# Designing a minibinder against a phosphotransferase EIIA protein

The target was EIIA 2 of the phosphoenolpyruvate-dependent sugar phosphotransferase system from Bacilli.

Target sequence (possibly a single domain): MVNVIDKNLVVLDLDAKSKEEVFNRLADILDKDGRLNDKEEYIENVKAREATATTGIGFGIAIPHGKTDAVKDVSVIIGRLKQPVDWNSMDGKPVKMIFQIAVPESSKGDDHLRLLSELSRKLIHEEFREAMFQANSVNEVLNLLGNSLEKKETVEDF

Starting binder sequence: EPSLLIVLDNGDGTYDVSGEGTMKAEELEKYLREIAKKNPKLKKIVKKALKQLKKGPDFIAIPIQ

Structure prediction before any mutation:
């Protein structure tokens, strides 16, 4: 069983200077963590989605994403940028934090919509956004997320 | 209180709107225009959101504070 996010998928001082560099750097990390079947195809899928409409939601946050069988396992990678990067965000402000999603095209249960929904439910709250910006360790980031990104077992499992 | 409105395309002609439930495309457009009417500061953001919706994205976000 592969978790949606692990400690290797949290980067707290990402030194990338453009949106394209962010995509390349985060895909490289996903690939090294065994999450991708084809890194370049995944990057192109993310770029194509981004070109449709910005994933910069405002408040310094973006949620770029790709749904393609170039992804091996459902994954989220979090990058906090050393410096703000222009993203043409909805509020006109640059991005400082990235929640990037990778989902196989063949994934059942609509993991793509599920992850967007779960992240959205957290990101609409200022308290959560501030906690993520102020986190001082990878473990702190993972603790703030808990198991919210994982598929939930039925009530019978407890 | 949420400071952000998230609109998710369900892929079946409906959209999930955070805090408001499910809407069809015409209903969503009317809802967004009413937000802009009630909150003039949001007119530019709502115009951007409506333009982006025409391109068929899987979601859009609208800062509402």
């Amino acid at each position: 069983m592969v978790n949606v996010i692990d400690k290797n998928l949290v980067v707290l001082d990402l030194d990338a200077k453009s949106k394209e560099e962010v995509f390349n750097r985060l895909a490289d990390i996903l690939d090294k963590d065994g999450r991708l079947n084809d890194k370049e195809e995944y990057i192109e899928n993310v770029k194509a989605r981004e070109a449709t409409a910005t994933t910069g939601i405002g408040f310094g946050i973006a949620i770029p994403h790709g749904k393609t069988d170039a992804v091996k396992d459902v994954s989220v990678i979090i990058g906090r940028l050393k410096q703000p990067v222009d993203w043409n965000s909805m509020d006109g402000k640059p991005v400082k934090m990235i929640f990037q999603i990778a989902v196989p095209e063949s994934s059942k249960g609509d993991d793509h919509l599920r992850l967007l929904s779960e992240l959205s439910r957290k990101l609409i709250h200022e308290e959560f956004r501030e906690a993520m910006f102020q986190a001082n360790s990878v473990n702190e980031v993972l603790n703030l997320l808990g198991n919210s990104l994982e598929k939930k077992e039925t009530v019978e499992d407890f | 209180e949420p400071s952000l409105l998230i609109v998710l395309d369900n892929g079946d002609g409906t959209y999930d709107v955070s805090g408001e439930g499910t809407m069809k495309a015409e209903e969503l457009e009317k809802y967004l225009r009413e937000i802009a009417k009630k909150n003039p500061k949001l007119k530019k953001i709502v115009k951007k959101a409506l333009k982006q919706l025409k391109k068929g994205p899987d979601f859009i976000a609208i800062p509402i504070q």

All structures and binding effects were computed, not measured, and may be mistaken.

## The N-terminal loop and the strand 4 region

The binder substitution S3T was predicted to bind about as well as the starting design, which remained the current lead. In the N-terminal loop, serine and threonine both made a backbone-to-backbone hydrogen bond with target I124 and a hydrogen bond to target R129. The added methyl group seemed to matter little.

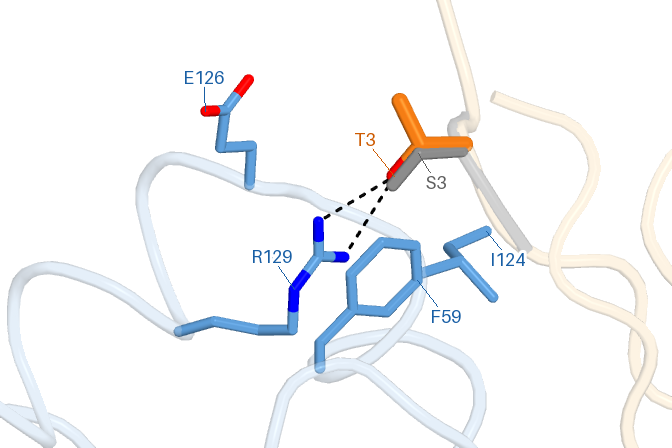
S3T near target F59, I124, E126 and R129, with the old side chain in gray, the new one in orange and target residues in blue. Dashes in these pictures mark polar contacts in a single prediction; only those that persist from model to model count as bonds in the text.

A61Q, in strand 4, was predicted to bind much worse. The alanine had rested against target I57, whereas the glutamine variant could not be placed reliably on the target. A long, polar side chain probably suited this hydrophobic spot poorly.

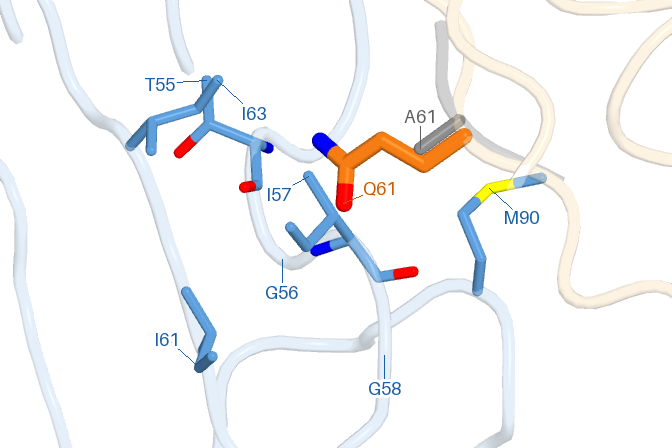
A61Q laid onto the earlier pose, with target residues including I57, I63 and M90.

Predicted binding was also far worse with D58I. In the loop before strand 4, binder D58 had formed a salt bridge with target R49 and hydrogen bonds with target H65 and H112. An isoleucine side chain can provide neither interaction, which may explain why no dependable binding arrangement emerged.

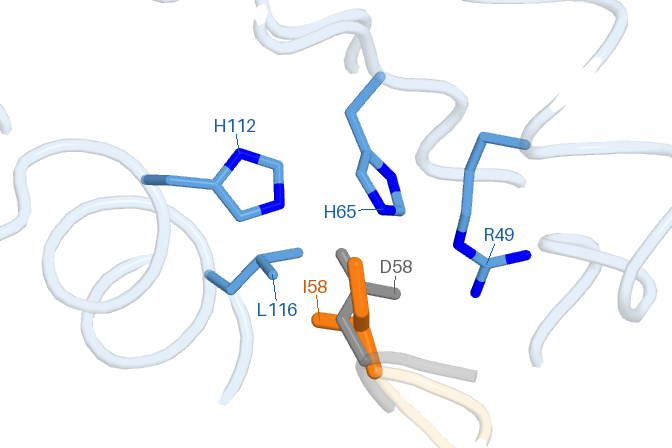
D58I overlaid on the earlier pose, beside target R49, H65, H112 and L116.

The I62F variant was predicted to bind better and became the current lead. The strand 4 isoleucine had made no consistent contact, but the larger phenylalanine reached target M90, a flexible side chain of a kind that packs well against aromatic rings. Binder I45 also gained contact with M90, while binder P63 traded M90 for target G58. Fuller packing around the methionine was the likely benefit.

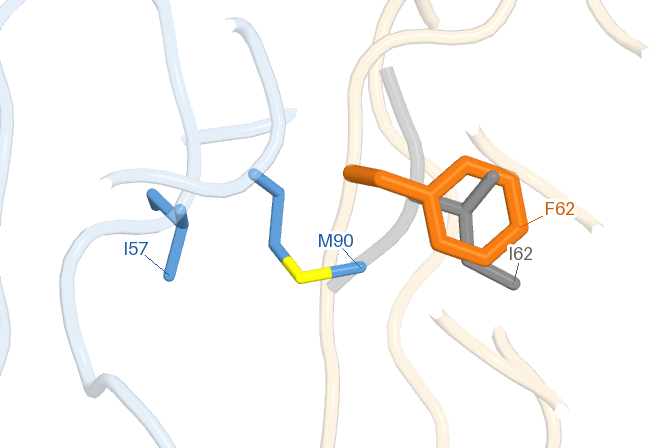
I62F beside target I57 and M90.

On this new background, D58S was predicted to bind much worse. Serine only grazed target T52, and the aspartate's bonds to target R49, H65 and H112 disappeared. The binder also shifted, and its S3 lost contact with target F59, I124 and R129, suggesting that the aspartate helped position the whole binder.

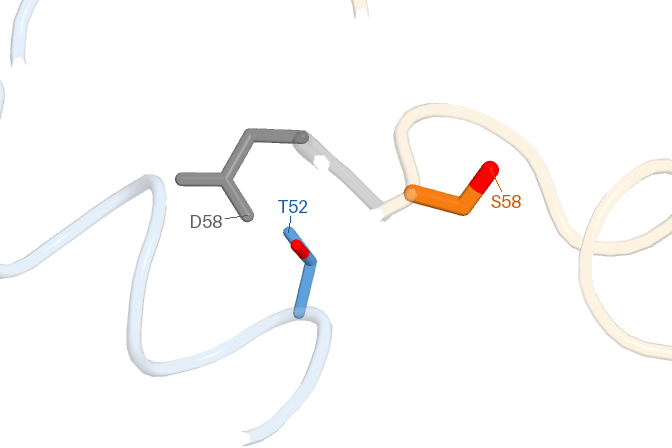
D58S near target T52, with the old binder laid onto the new pose.

## Strand 1, helix 2 and the adjoining loop

L8K left predicted binding essentially unchanged and was not kept. The strand 1 leucine had lain against L113, L116 and S117 on a target helix, while lysine only brushed L113 and S117. Since loosening this packing had no clear cost, it probably contributed little.

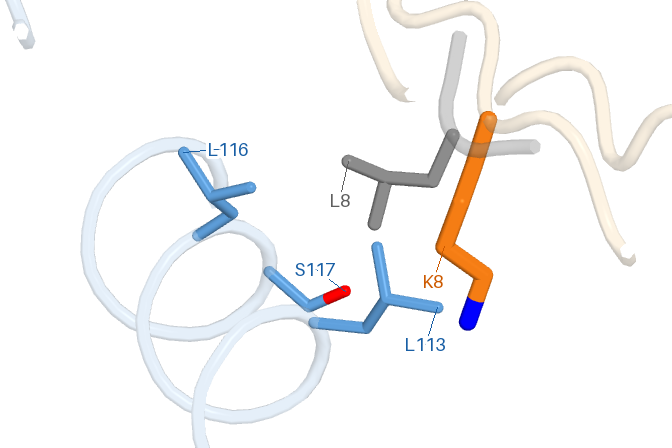
L8K facing target L113, L116 and S117.

With D58T, the design was predicted to bind far worse. Threonine made only faint contact with target T52 and A53, in place of the salt bridge and histidine hydrogen bonds. In the shifted pose, binder L4, I6 and L8 picked up target S120, L116 and H112, respectively, but binder S3 lost its contacts. A hydroxyl group apparently could not stand in for the carboxylate, even with new packing elsewhere.

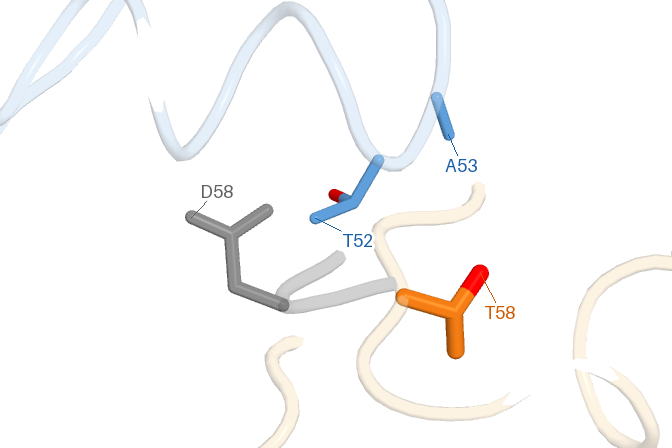
D58T near target T52 and A53, with the old binder superimposed on the new pose.

K48I, in helix 2, was predicted to bind worse. Lysine had hydrogen-bonded to target N88 and the backbone of target S89 while leaning on target M90. Isoleucine preserved only the M90 contact. The lysine's value therefore seemed to lie in combining a hydrocarbon stem with a polar tip.

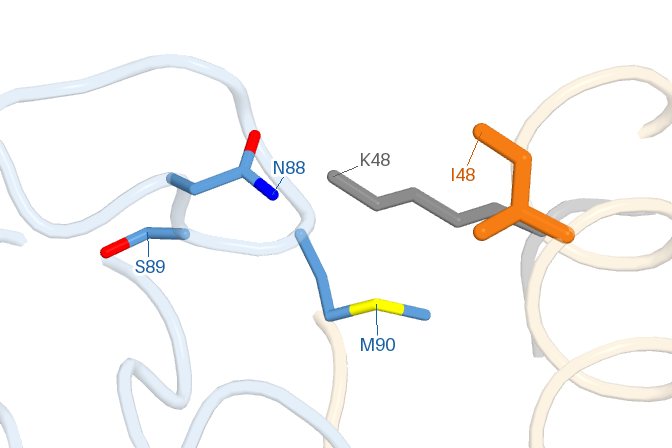
K48I alongside target N88, S89 and M90.

The L8V variant was predicted to bind on a par with the current lead, so leucine stayed. The shorter valine just skimmed target L113 and L116 and no longer reached target S117. This again suggested that close packing at binder position 8 was dispensable.

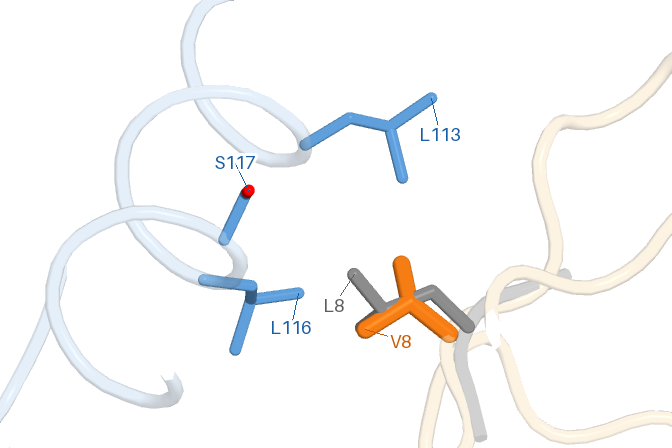
L8V opposite target L113, L116 and S117.

A49G made predicted binding worse. Both alanine and glycine at this helix 2 position had only marginal contact with target M90. Elsewhere, binder F62 lost M90, binder P63 returned from target G58 to M90, and binder S3 lost its hydrogen bond to the target I124 backbone. Glycine tends to destabilize helices, so it may have unsettled the nearby packing indirectly.

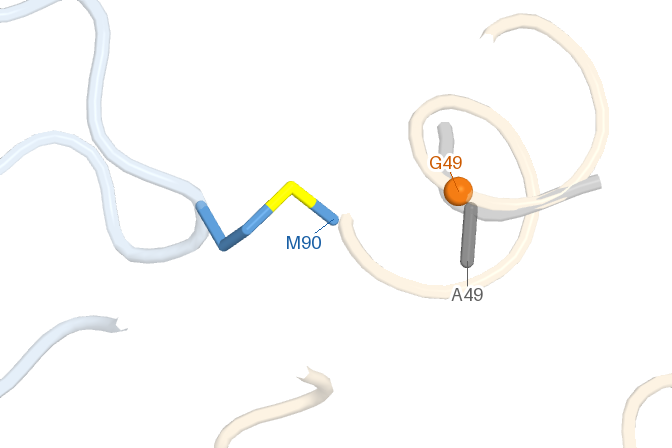
A49G next to target M90.

## Strand 4, helix 1 and the N-terminal segment

The binder substitution F59Q was predicted to bind much worse. This strand 4 phenylalanine had nestled among target T55, I57, I63, H65 and L116, with its backbone hydrogen-bonded to target R49. With glutamine, the binder found no convincing position on the target. The largely hydrophobic patch probably needed the nonpolar bulk of the ring.

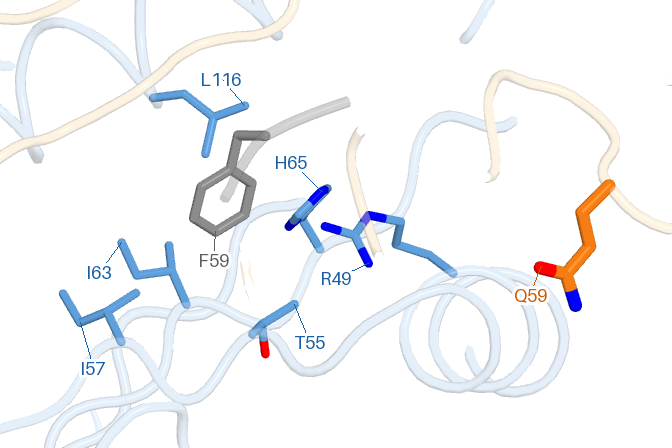
Binder F59Q laid onto the earlier pose, among target R49, T55, I57, I63, H65 and L116.

E26K was predicted to bind better and joined I62F in the current lead. Neither glutamate nor lysine at this helix 1 position touched the target consistently, so the contacts did not explain the gain. The charge reversal might have acted through longer-range electrostatics or the binder's own fold.

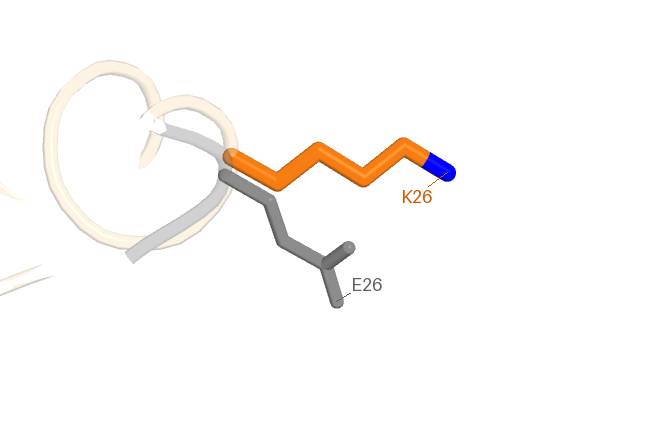
E26K, with no target residue close enough to be drawn.

For L8F, predicted binding was about the same, and the substitution was not carried forward. Leucine contacted target L116 and S117 in the current lead, and phenylalanine met the same residues. The larger ring found no additional partner on the target helix.

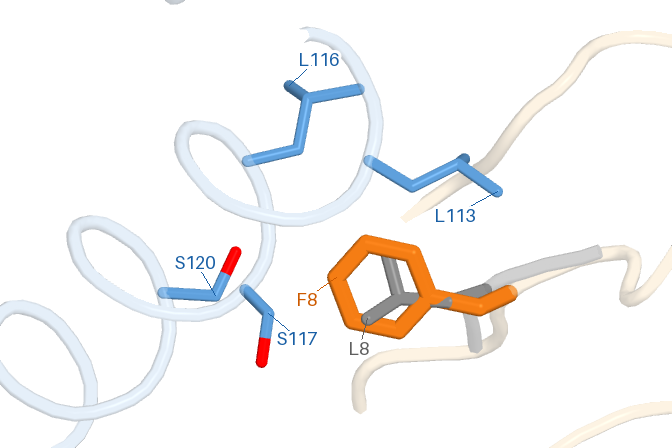
L8F beside target L113, L116, S117 and S120.

E1M likewise made no appreciable difference to predicted binding and was left out. The N-terminal glutamate had lightly touched target H125, whereas methionine had no lasting contact. Binder L4 gained packing against target I57, while binder S3 lost its contact with target F59 and its hydrogen bond to target R129. These changes may have been minor or may have offset each other.

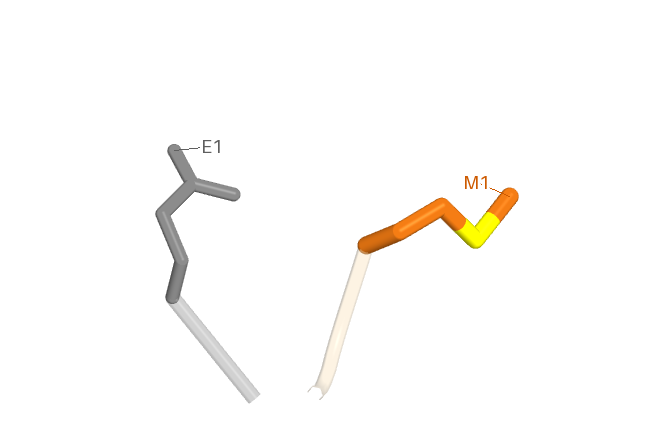
E1M with the old binder laid onto the new pose and no target residue near enough to show.

## From helix 2 into strand 4

D58Q was predicted to bind far worse than the current lead. Glutamine stayed near target R49, H65 and H112 but made only glancing contact, without the salt bridge or hydrogen bonds. Binder L8 also lost target S117, and binder P63 lost target G58. Polarity alone seemed insufficient here, pointing to a need for aspartate's negative charge, perhaps together with its short reach.

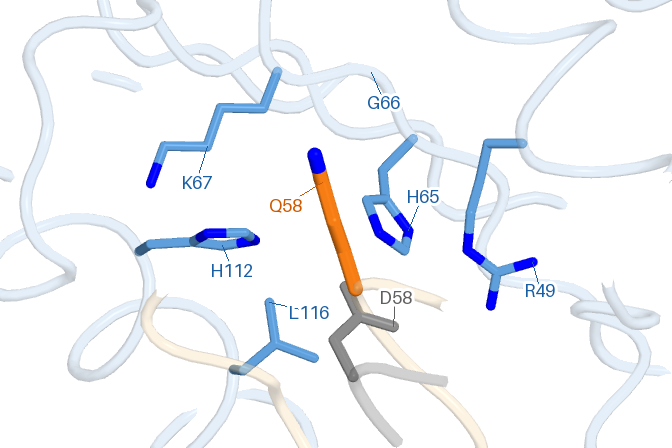
D58Q with nearby target residues including R49, H65 and H112.

The loop substitution P57F led to worse predicted binding. Proline had sat against target T52 and A53, but phenylalanine made no stable contact. Binder K48 lost its hydrogen bonds to target N88, and binder S3 its bond to the target I124 backbone. New packing of binder L4 on target I57 and binder S18 on target I124 apparently did not compensate. Proline's compact, rigid ring may have both fitted the surface and shaped the loop bearing binder D58.

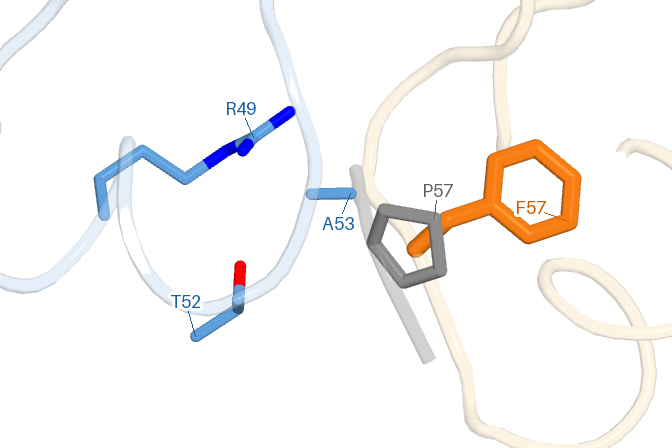
P57F near target R49, T52 and A53.

A61I was predicted to bind worse. Like alanine, isoleucine lay against target I57, but binder F59 lost its own contact with that residue, and binder L8 lost target S117. Together with the larger penalty for glutamine, this suggested a tight space where extra bulk was costly even when hydrophobic.

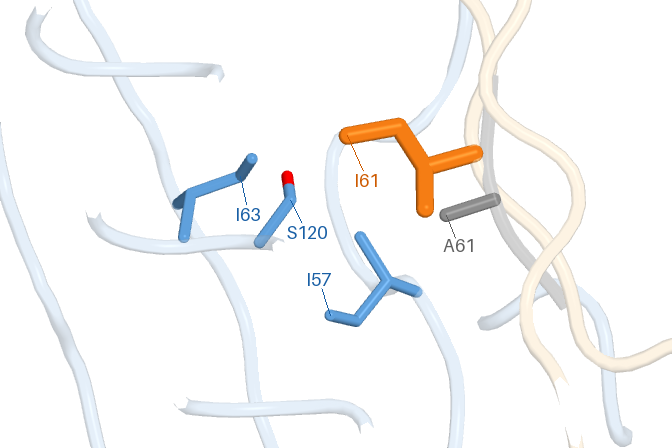
A61I beside target I57, I63 and S120.

Much worse binding was predicted for D58Y. The aspartate's network with target R49, H65 and H112 gave way to a complex with no well-defined arrangement. Tyrosine is bulky and, like the other replacements tried here, uncharged, which made the missing carboxylate the simplest shared explanation.

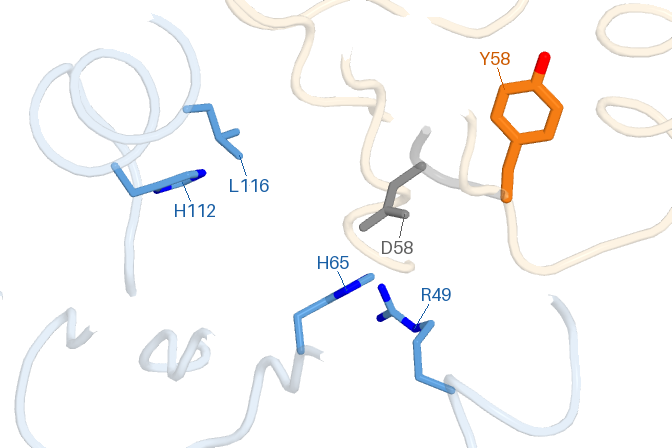
D58Y overlaid on the earlier pose, with target R49, H65, H112 and L116.

K55N, in helix 2, was predicted to bind better and was kept. Lysine had simply rested against target T52. Asparagine maintained that contact and added a hydrogen bond to the T52 backbone. Its short amide side chain seemed well matched to that distance, a plausible source of the gain.

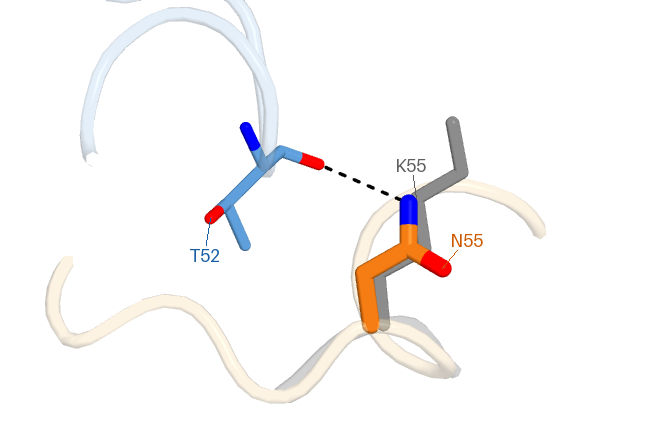
K55N next to target T52.

## The whole interface

The best design overall was I62F+E26K+K55N, which was predicted to bind far better than the starting design and had a confidently modelled interface.

Final binder sequence: EPSLLIVLDNGDGTYDVSGEGTMKAKELEKYLREIAKKNPKLKKIVKKALKQLKNGPDFIAFPIQ

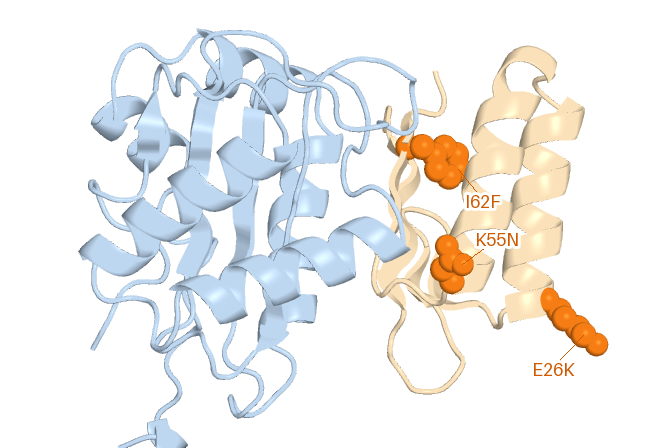
The final complex, with the target in pale blue, the binder in pale orange and the side chains from I62F+E26K+K55N as orange spheres.

## What the target wants from a binder

Above all, the predictions favored aspartate at binder position 58, facing target R49 and H65, and phenylalanine at 59, against target I57, I63 and L116. Beside these anchors, they preferred a compact proline at 57 and a small alanine at 61.

Around target M90, they favored an aromatic ring at binder position 62, a lysine at 48 to hydrogen-bond with target N88 and S89, and alanine over glycine at 49. Asparagine at binder position 55 suited the target T52 backbone, and lysine at 26 helped without steady contact. Binder positions 1, 3 and 8 tolerated the substitutions tried but gained nothing from them.

The changes to avoid, according to the predictions, were uncharged residues at binder position 58, a polar replacement for the ring at 59, added bulk at 57 or 61, a purely hydrophobic side chain at 48 and glycine at 49.